Researcher: The target is a TetR family transcriptional regulator from Pseudomonadota.

Target sequence: MKNRDIKRQAILDTAYRLFTTHGFDKTTISEITRQVGGSKATIYSHFGSKEELFVECMMAAAEDYITSNVALLDSSGSDPGTALREFGAGFLSFASSPDSVATQRLLVAEAARSGIGRLFFTKITNLLGFVAAFLSKLMAAGVLRTDDAQLAAAQLRALLEAEVVESLLLHVRENSPDEKEILRAVGRAVAVFMRAYAPTAR

Starting nanobody, numbered sequentially: QVKLEESGGGLVQAGGSLRLSCAASGRTDSIYRMGWFRQTPGKERELVAAIFMRVSIAHYADSVKGRFTISRDNAKSTVYLQMNSLKPEDTAVYYCAARGAFSRLNYWGPGTQVTVSS

Computed backbone of the complex, before any changes:
């Protein structure tokens, strides 16, 4: 791992802890430099603003998770329905975890501030792009009907989240779903998705 | 932080079996995925197998499918790699890896040598 990458990760880890502990306003670039070492210029060489750093550190795990899981699923060799259910189970287990819910709440709470919402939305859109690339392969193989793959990815995410994620975000529900609930919710979501994107009958 | 300790490596004849274990300690409740990578000298680490900790979904590299099995024991925060029908090509340092919700980087174990003689 290159020296620049090690420093970048140290900044992200420190910023994440400070933002989740003290909130956006009470966390300063000066405090981050004090704990990581180096200067404000060093931090700004990696991240263009406090807002960019906030979004980067809150979304880091999601980015890694989605890109890794799409790549792994791509190489699995499972039939497409099984592949989508496995992807969905992994996605929902991550998205419904206490840490993922907490970071999403922070991002939404600060979304109106100084471009954070736009940065967050851009990250979501880029992550959907990786899922869309996977769905495009299924469309090209005739497993799914050919359509707008980016939209399909957004619709799949919405279906996967439909049963549990909003209630967790809003504190209506406090407990993460267990494995049985995740697998059942994913099964229903993928079944709806597959019917909506079934190949056109001749 | 998360600490990982591998065990179970060693020398084995081709066609033999080994079972690797990886115990996680520290902030294990934040780990959503664990797995095994392997590395031969001069090459990058390659994924061997991975498993999600909250759902029993496993993935395998093509070169090990049908021969290796990953499993988990969440009560012990431990994952296992059962390696059967070992080939000389499986000779490598095997690293346990864990991924948490807060970090883009894996937590890595120190590695354990597996040597398969012909």

Modeller: Every structure and outcome here reflects a computed view of the interface, not a laboratory measurement.

Researcher: Which direction does affinity move with F52I and S56G in the binder's CDR2?

Modeller: Downward, in the prediction, so the starting design stays. The binder's Phe52 rests against target Tyr65 and Gly90, while its Ser56 hydrogen-bonds to target Glu179. The mutations remove a ring and a hydroxyl, but the variant has no reliable pose to show which loss matters.

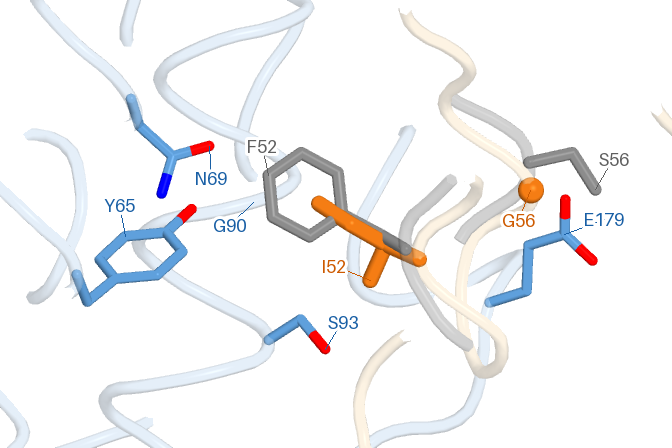
F52I and S56G near target Tyr65, Gly90 and Glu179, with old side chains gray, new ones orange and target residues blue. The close-ups each come from a single predicted structure, whose polar contacts are dashed; the text counts only contacts that most of the models share.

Researcher: How would you rate R54K, S56N and R104F together?

Modeller: Harmful to predicted binding, most likely. Binder Arg54 hydrogen-bonds to target Ser96 and the backbones of Ser93 and Pro177, and binder Arg104 forms a salt bridge with target Glu63. Phenylalanine cannot keep that bridge, and Ser56's bonds may suffer too, though the new contacts are uncertain.

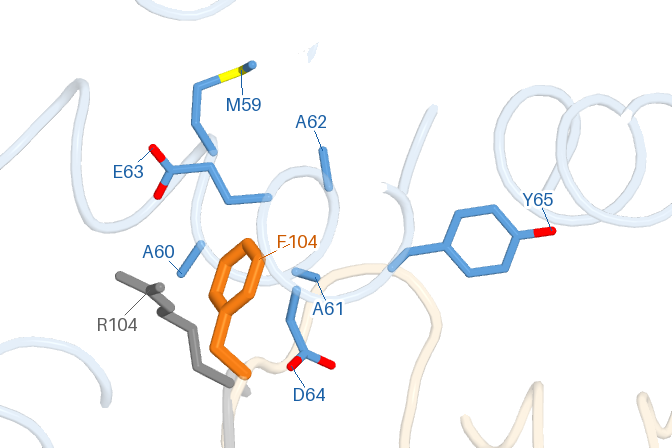
R104F laid onto the earlier design's pose, beside target Ala60, Glu63 and Asp64.

Researcher: Does Y32F with R54K improve binding?

Modeller: No, it is predicted to make binding worse. Tyr32, in the binder's CDR1, lies against target Tyr65 and Phe94. Both mutations are conservative, keeping a ring and a positive charge, yet the variant cannot be placed with confidence. The contacts do not explain why.

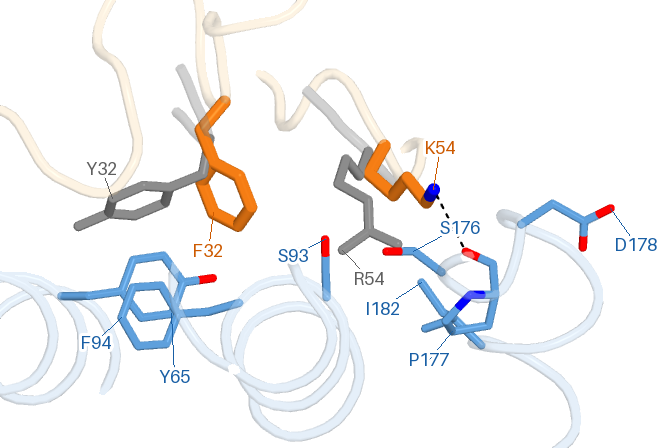
Y32F and R54K with target Tyr65, Ser93, Phe94 and Pro177.

Researcher: True or false: a variant with F52I, R54K and F102M binds about as well as the starting design.

Modeller: False; it is predicted to bind better and becomes the best design so far. In CDR3, Phe102 touches target Tyr16 and Asp99; Met102 keeps both and also reaches Ala61, Phe94, Ser100 and Thr103. Binder Ile52 only grazes the target, while Lys54 keeps the bond to target Pro177 and leans on Ile182. The pose shifts, giving binder Tyr32 a hydrogen bond to the backbone of target Gly90 and costing Ser56 its bonds. Flexible methionine may fit between these helices better than a rigid ring, but its effect is not isolated.

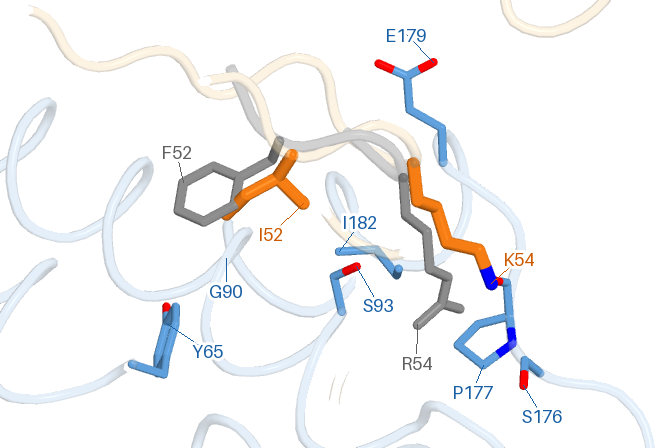
R54K and F52I with target Tyr65, Gly90, Pro177 and Ile182.

Researcher: Is this new binder improved by Y32R and R99G?

Modeller: It appears not; predicted binding worsens greatly, and no dependable pose emerges. Binder Tyr32 sits among target Tyr65, Ser93 and Phe94, whereas Arg99 in CDR3 only brushes target Asp64. Putting a charge against those aromatic rings seems the likelier problem.

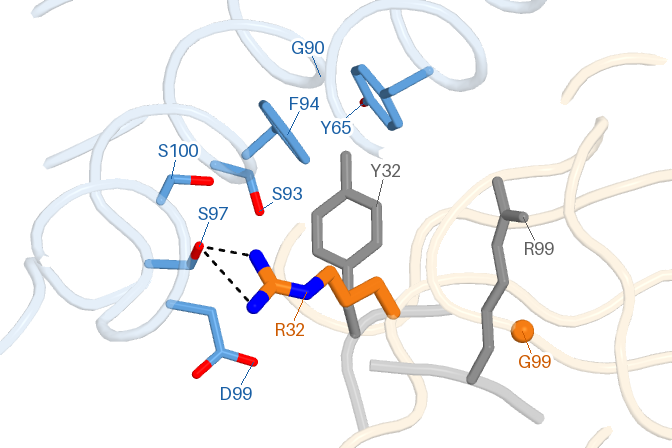
Y32R and R99G with target Tyr65, Ser93 and Phe94.

Researcher: Which way does affinity move with Y32R, R99L and L105I?

Modeller: Sharply downward, as modelled. Leucine replaces the lightly engaged Arg99, and the binder's Leu105, which touches target Asp13, changes its branching. The resulting pose is uncertain, but sharing Y32R with the previous round casts more suspicion on that mutation.

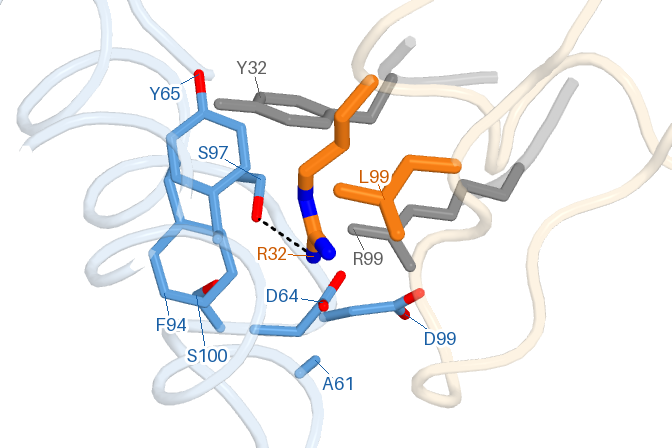
Y32R and R99L with target Asp64, Tyr65 and Phe94.

Researcher: Rate Y32R, I52L and L105I as a modification.

Modeller: Very harmful to predicted binding, most likely. Binder Arg99 is intact this time, and positions 52 and 105 merely swap isomers, yet there is still no trustworthy pose. Losing the ring at 32 is the common thread, although Y32R never appears alone.

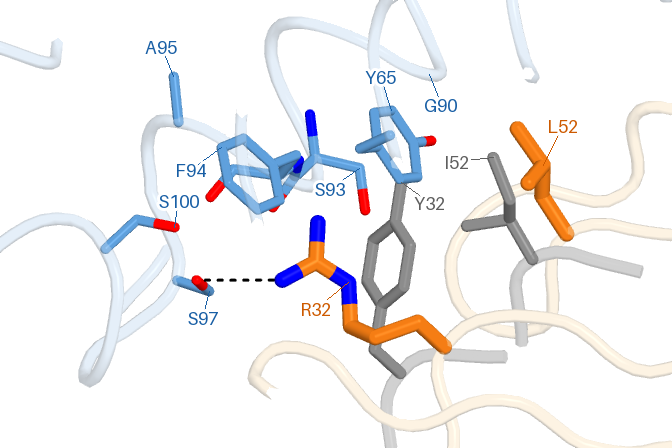
Y32R and I52L with target Tyr65, Gly90, Ser93 and Phe94.

Researcher: Does I57V with L105P improve binding?

Modeller: No, the prediction is roughly neutral, and neither is kept. In CDR2, Val57 touches target Glu86 as isoleucine does. Binder Pro105 gives up leucine's contact with target Asp13, which suggests that this contact contributes little.

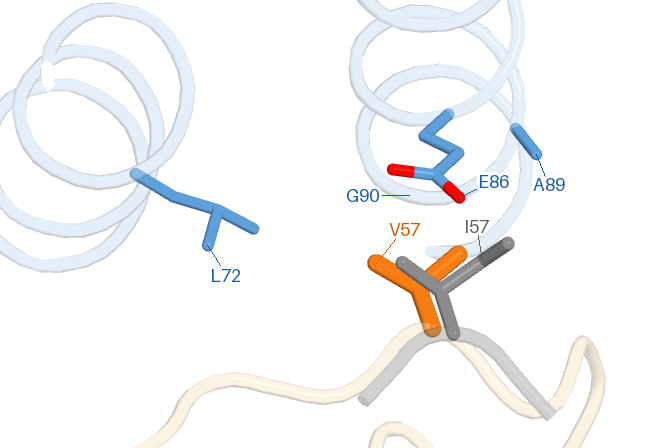
I57V with target Leu72, Glu86 and Ala89.

Researcher: True or false: a variant with Y32R, A101G and M102E about equals the best design so far.

Modeller: False; it is expected to bind far worse, and its placement is unresolved. Besides losing the ring at 32, the binder loses Ala101's methyl group against target Phe94 and gains a charge where Met102 nestles beside target Tyr16, Phe94 and Asp99. Glutamate is costly to bury and could repel that aspartate, but Y32R may suffice to explain the drop.

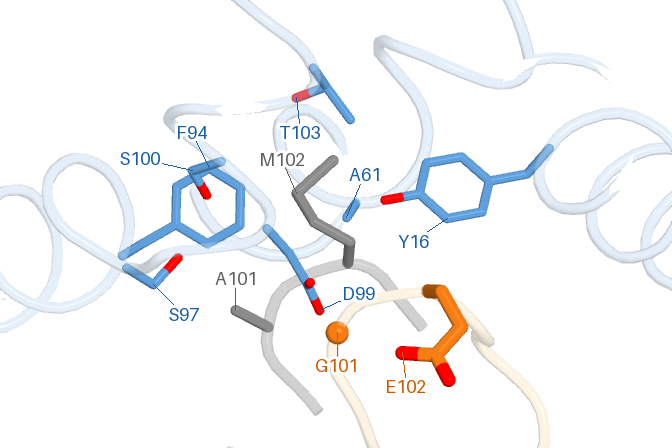
M102E and A101G with target Tyr16, Phe94, Asp99 and Thr103.

Researcher: Is the binder improved by Y32E, I52S and A101G?

Modeller: It appears not; computed binding is much weaker. All three strip nonpolar surface from the part of the binder facing target Tyr65 and Phe94. There is no firm pose to inspect, but a negative charge at 32 looks no more welcome than a positive one.

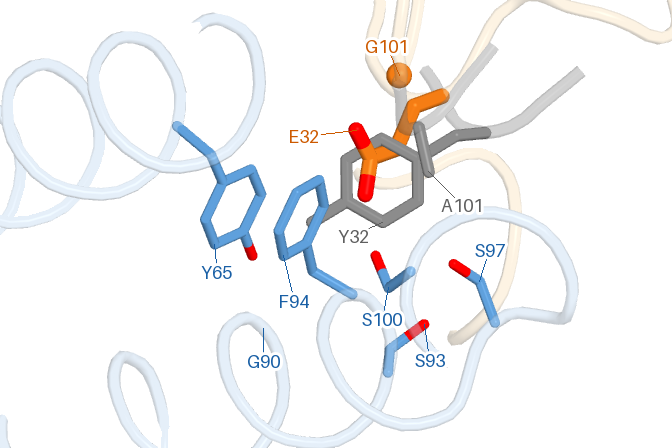
Y32E and A101G with target Tyr65, Ser93 and Phe94.

Researcher: Where does affinity go with I52L, S56R and I57L?

Modeller: Steeply downward, in the prediction. Binder Ile52 and Ser56 hardly reach the target, and Ile57 rests on target Glu86. A bulky arginine or altered branching might disturb CDR2, but these light contacts do not explain so large a loss, and the variant's pose is unreliable.

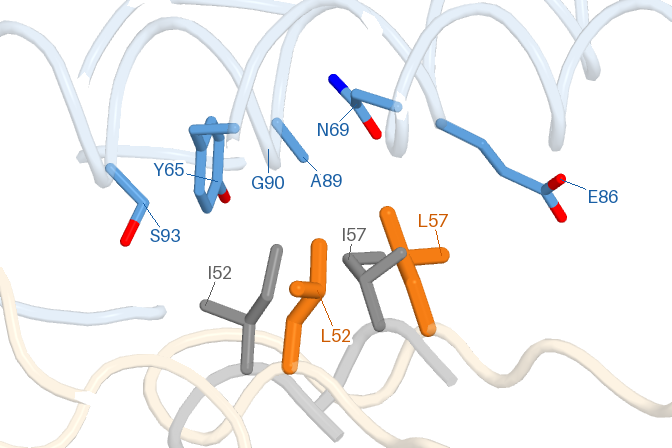
I57L and I52L with target Tyr65, Glu86, Ala89 and Gly90.

Researcher: How do you rate Y32F with L105T?

Modeller: Beneficial to predicted binding, most likely, and both carry forward. Binder Phe32 loses the hydrogen bond to target Gly90 but stays against Tyr65, Ser93 and Phe94. Binder Ile52 now settles onto target Tyr65, while Thr105 only skims target Asp13. The ring at 32 apparently matters more than its hydroxyl. Y32F fares worse alongside R54K in the starting design, so the surrounding residues seem to matter too.

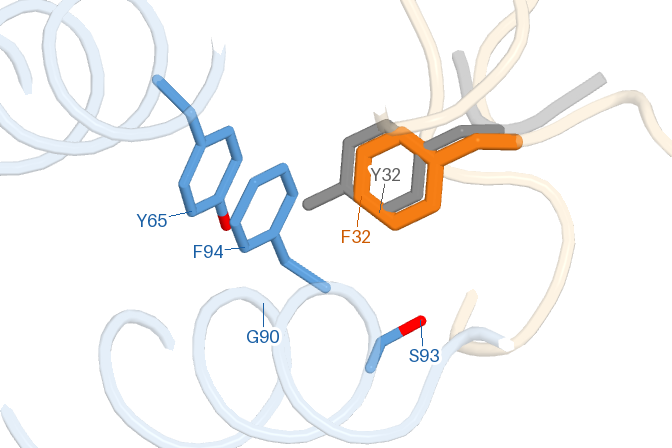
Y32F with target Tyr65, Gly90, Ser93 and Phe94.

Researcher: True or false: adding F32I, I57P and H59Q leaves binding about the same.

Modeller: False; modelled binding is far worse, with no convincing pose. Isoleucine is hydrophobic but lacks Phe32's flat face. Proline may distort the backbone where binder Ile57 meets target Glu86 and Ala89, and glutamine replaces the His59 ring that lies on target Leu72. Any of these could contribute.

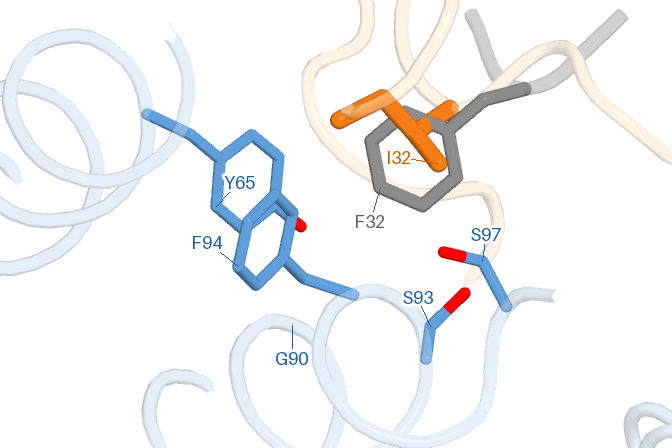
F32I with target Tyr65, Ser93 and Phe94.

Researcher: Do R33E, S56G and A58T leave the binder about equal to the best design so far?

Modeller: No; the variant is predicted to bind better, and all three are kept. Beforehand, binder Arg33 grazes target Asp64 and Tyr65, Ser56 grazes target Glu179, and Ala58 has no lasting contact. None of the replacements touches the target steadily. Elsewhere, binder Arg104 gains a salt bridge to target Asp13, and binder Arg99 loses one to Asp64. The benefit may be indirect; the contacts leave its cause open.

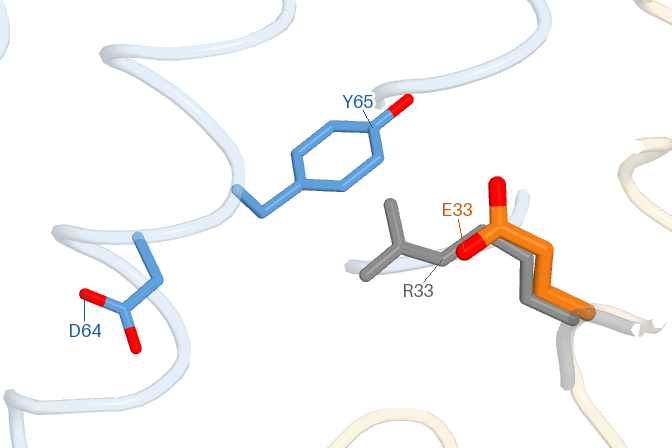
R33E with target Asp64 and Tyr65.

Researcher: Is that design improved by K54A and A101V?

Modeller: It appears not; predicted binding falls a long way. Binder Lys54 hydrogen-bonds to the backbone of target Pro177 and lies along Asp178 and Ile182, all beyond alanine's reach. Val101 adds contacts with target Ser97 and Asp99, but neighbouring Met102 loses target Phe94 and Ser100. Either the lost hold on the target loop or crowding in CDR3 could be responsible.

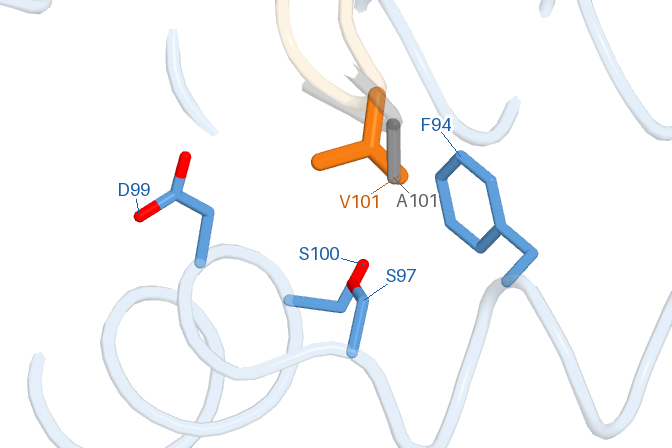
A101V with target Phe94, Ser97, Asp99 and Ser100.

Researcher: Which direction does affinity move with I57V, R99K and A101V?

Modeller: Nowhere much; predicted affinity stays put, and none is kept. Binder Val57 holds target Glu86 but loses Ala89, and Lys99 lacks arginine's faint contact with target Tyr65. Val101 again touches target Phe94, Ser97 and Asp99. Since valine is tolerated here, K54A is the likelier cause of the previous round's loss.

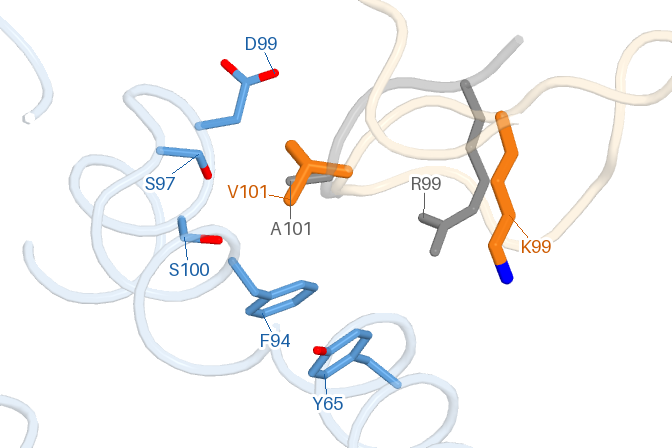
A101V and R99K with target Tyr65, Phe94, Ser97 and Asp99.

Researcher: Rate I52F, A101W and T105R together.

Modeller: Most likely very harmful, according to the prediction. Binder Phe52 trades target Tyr65 for Asn69 and Gly90, and Arg105 gains a salt bridge to target Asp13. Trp101 hydrogen-bonds to target Tyr16 and spreads over the patch used by binder Met102, which loses target Ala61 and Phe94. Tryptophan may be competing with its neighbour, so added contacts need not mean a better fit.

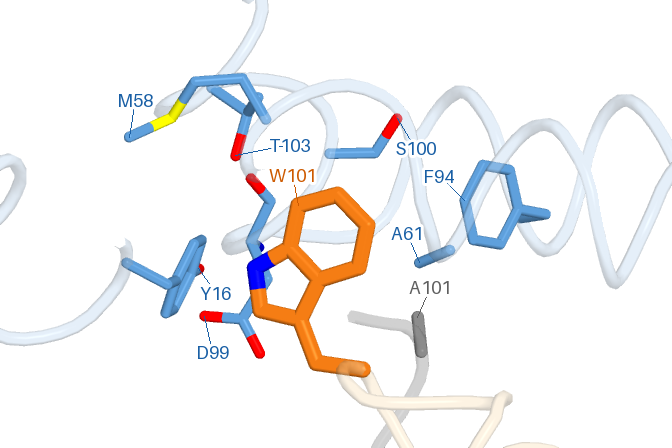
A101W with target Tyr16, Ala61, Phe94 and Thr103.

Researcher: Which design is best overall?

Modeller: The one carrying Y32F, R33E, F52I, R54K, S56G, A58T, F102M and L105T. It is predicted to bind far better than the starting design, with a confidently modelled interface.

Its sequence is: QVKLEESGGGLVQAGGSLRLSCAASGRTDSIFEMGWFRQTPGKERELVAAIIMKVGITHYADSVKGRFTISRDNAKSTVYLQMNSLKPEDTAVYYCAARGAMSRTNYWGPGTQVTVSS

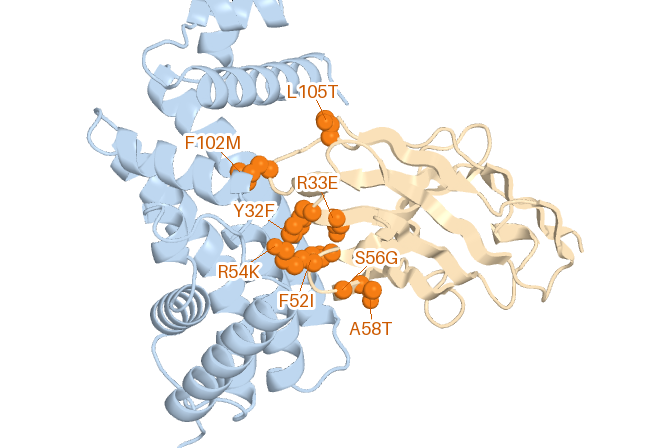
The whole final complex, with the target pale blue, the binder pale orange and side chains that differ from the start as orange spheres.

Researcher: What does this target want from a binder?

Modeller: The predictions favor an aromatic ring at binder position 32 against target Tyr65 and Phe94, supported by isoleucine at 52. They favor methionine at 102, reaching between target Tyr16 and Phe94, next to a small alanine or valine at 101. Position 54 seems to need a long hydrogen-bond donor, such as lysine, to reach the backbone of target Pro177.

Around that core, binder Val55, Ile57 and His59 cover target Ala89, Glu86 and Leu72. Binder Arg72 pairs with target Glu179, and binder Arg104 with target Asp13 and Asp64. Position 105 looks permissive.

The predictions disfavor variants with a charged or nonaromatic residue at 32, alanine at 54, proline at 57, glycine or tryptophan at 101, or glutamate at 102. Each of these comes with other mutations, so the individual preferences remain inferences.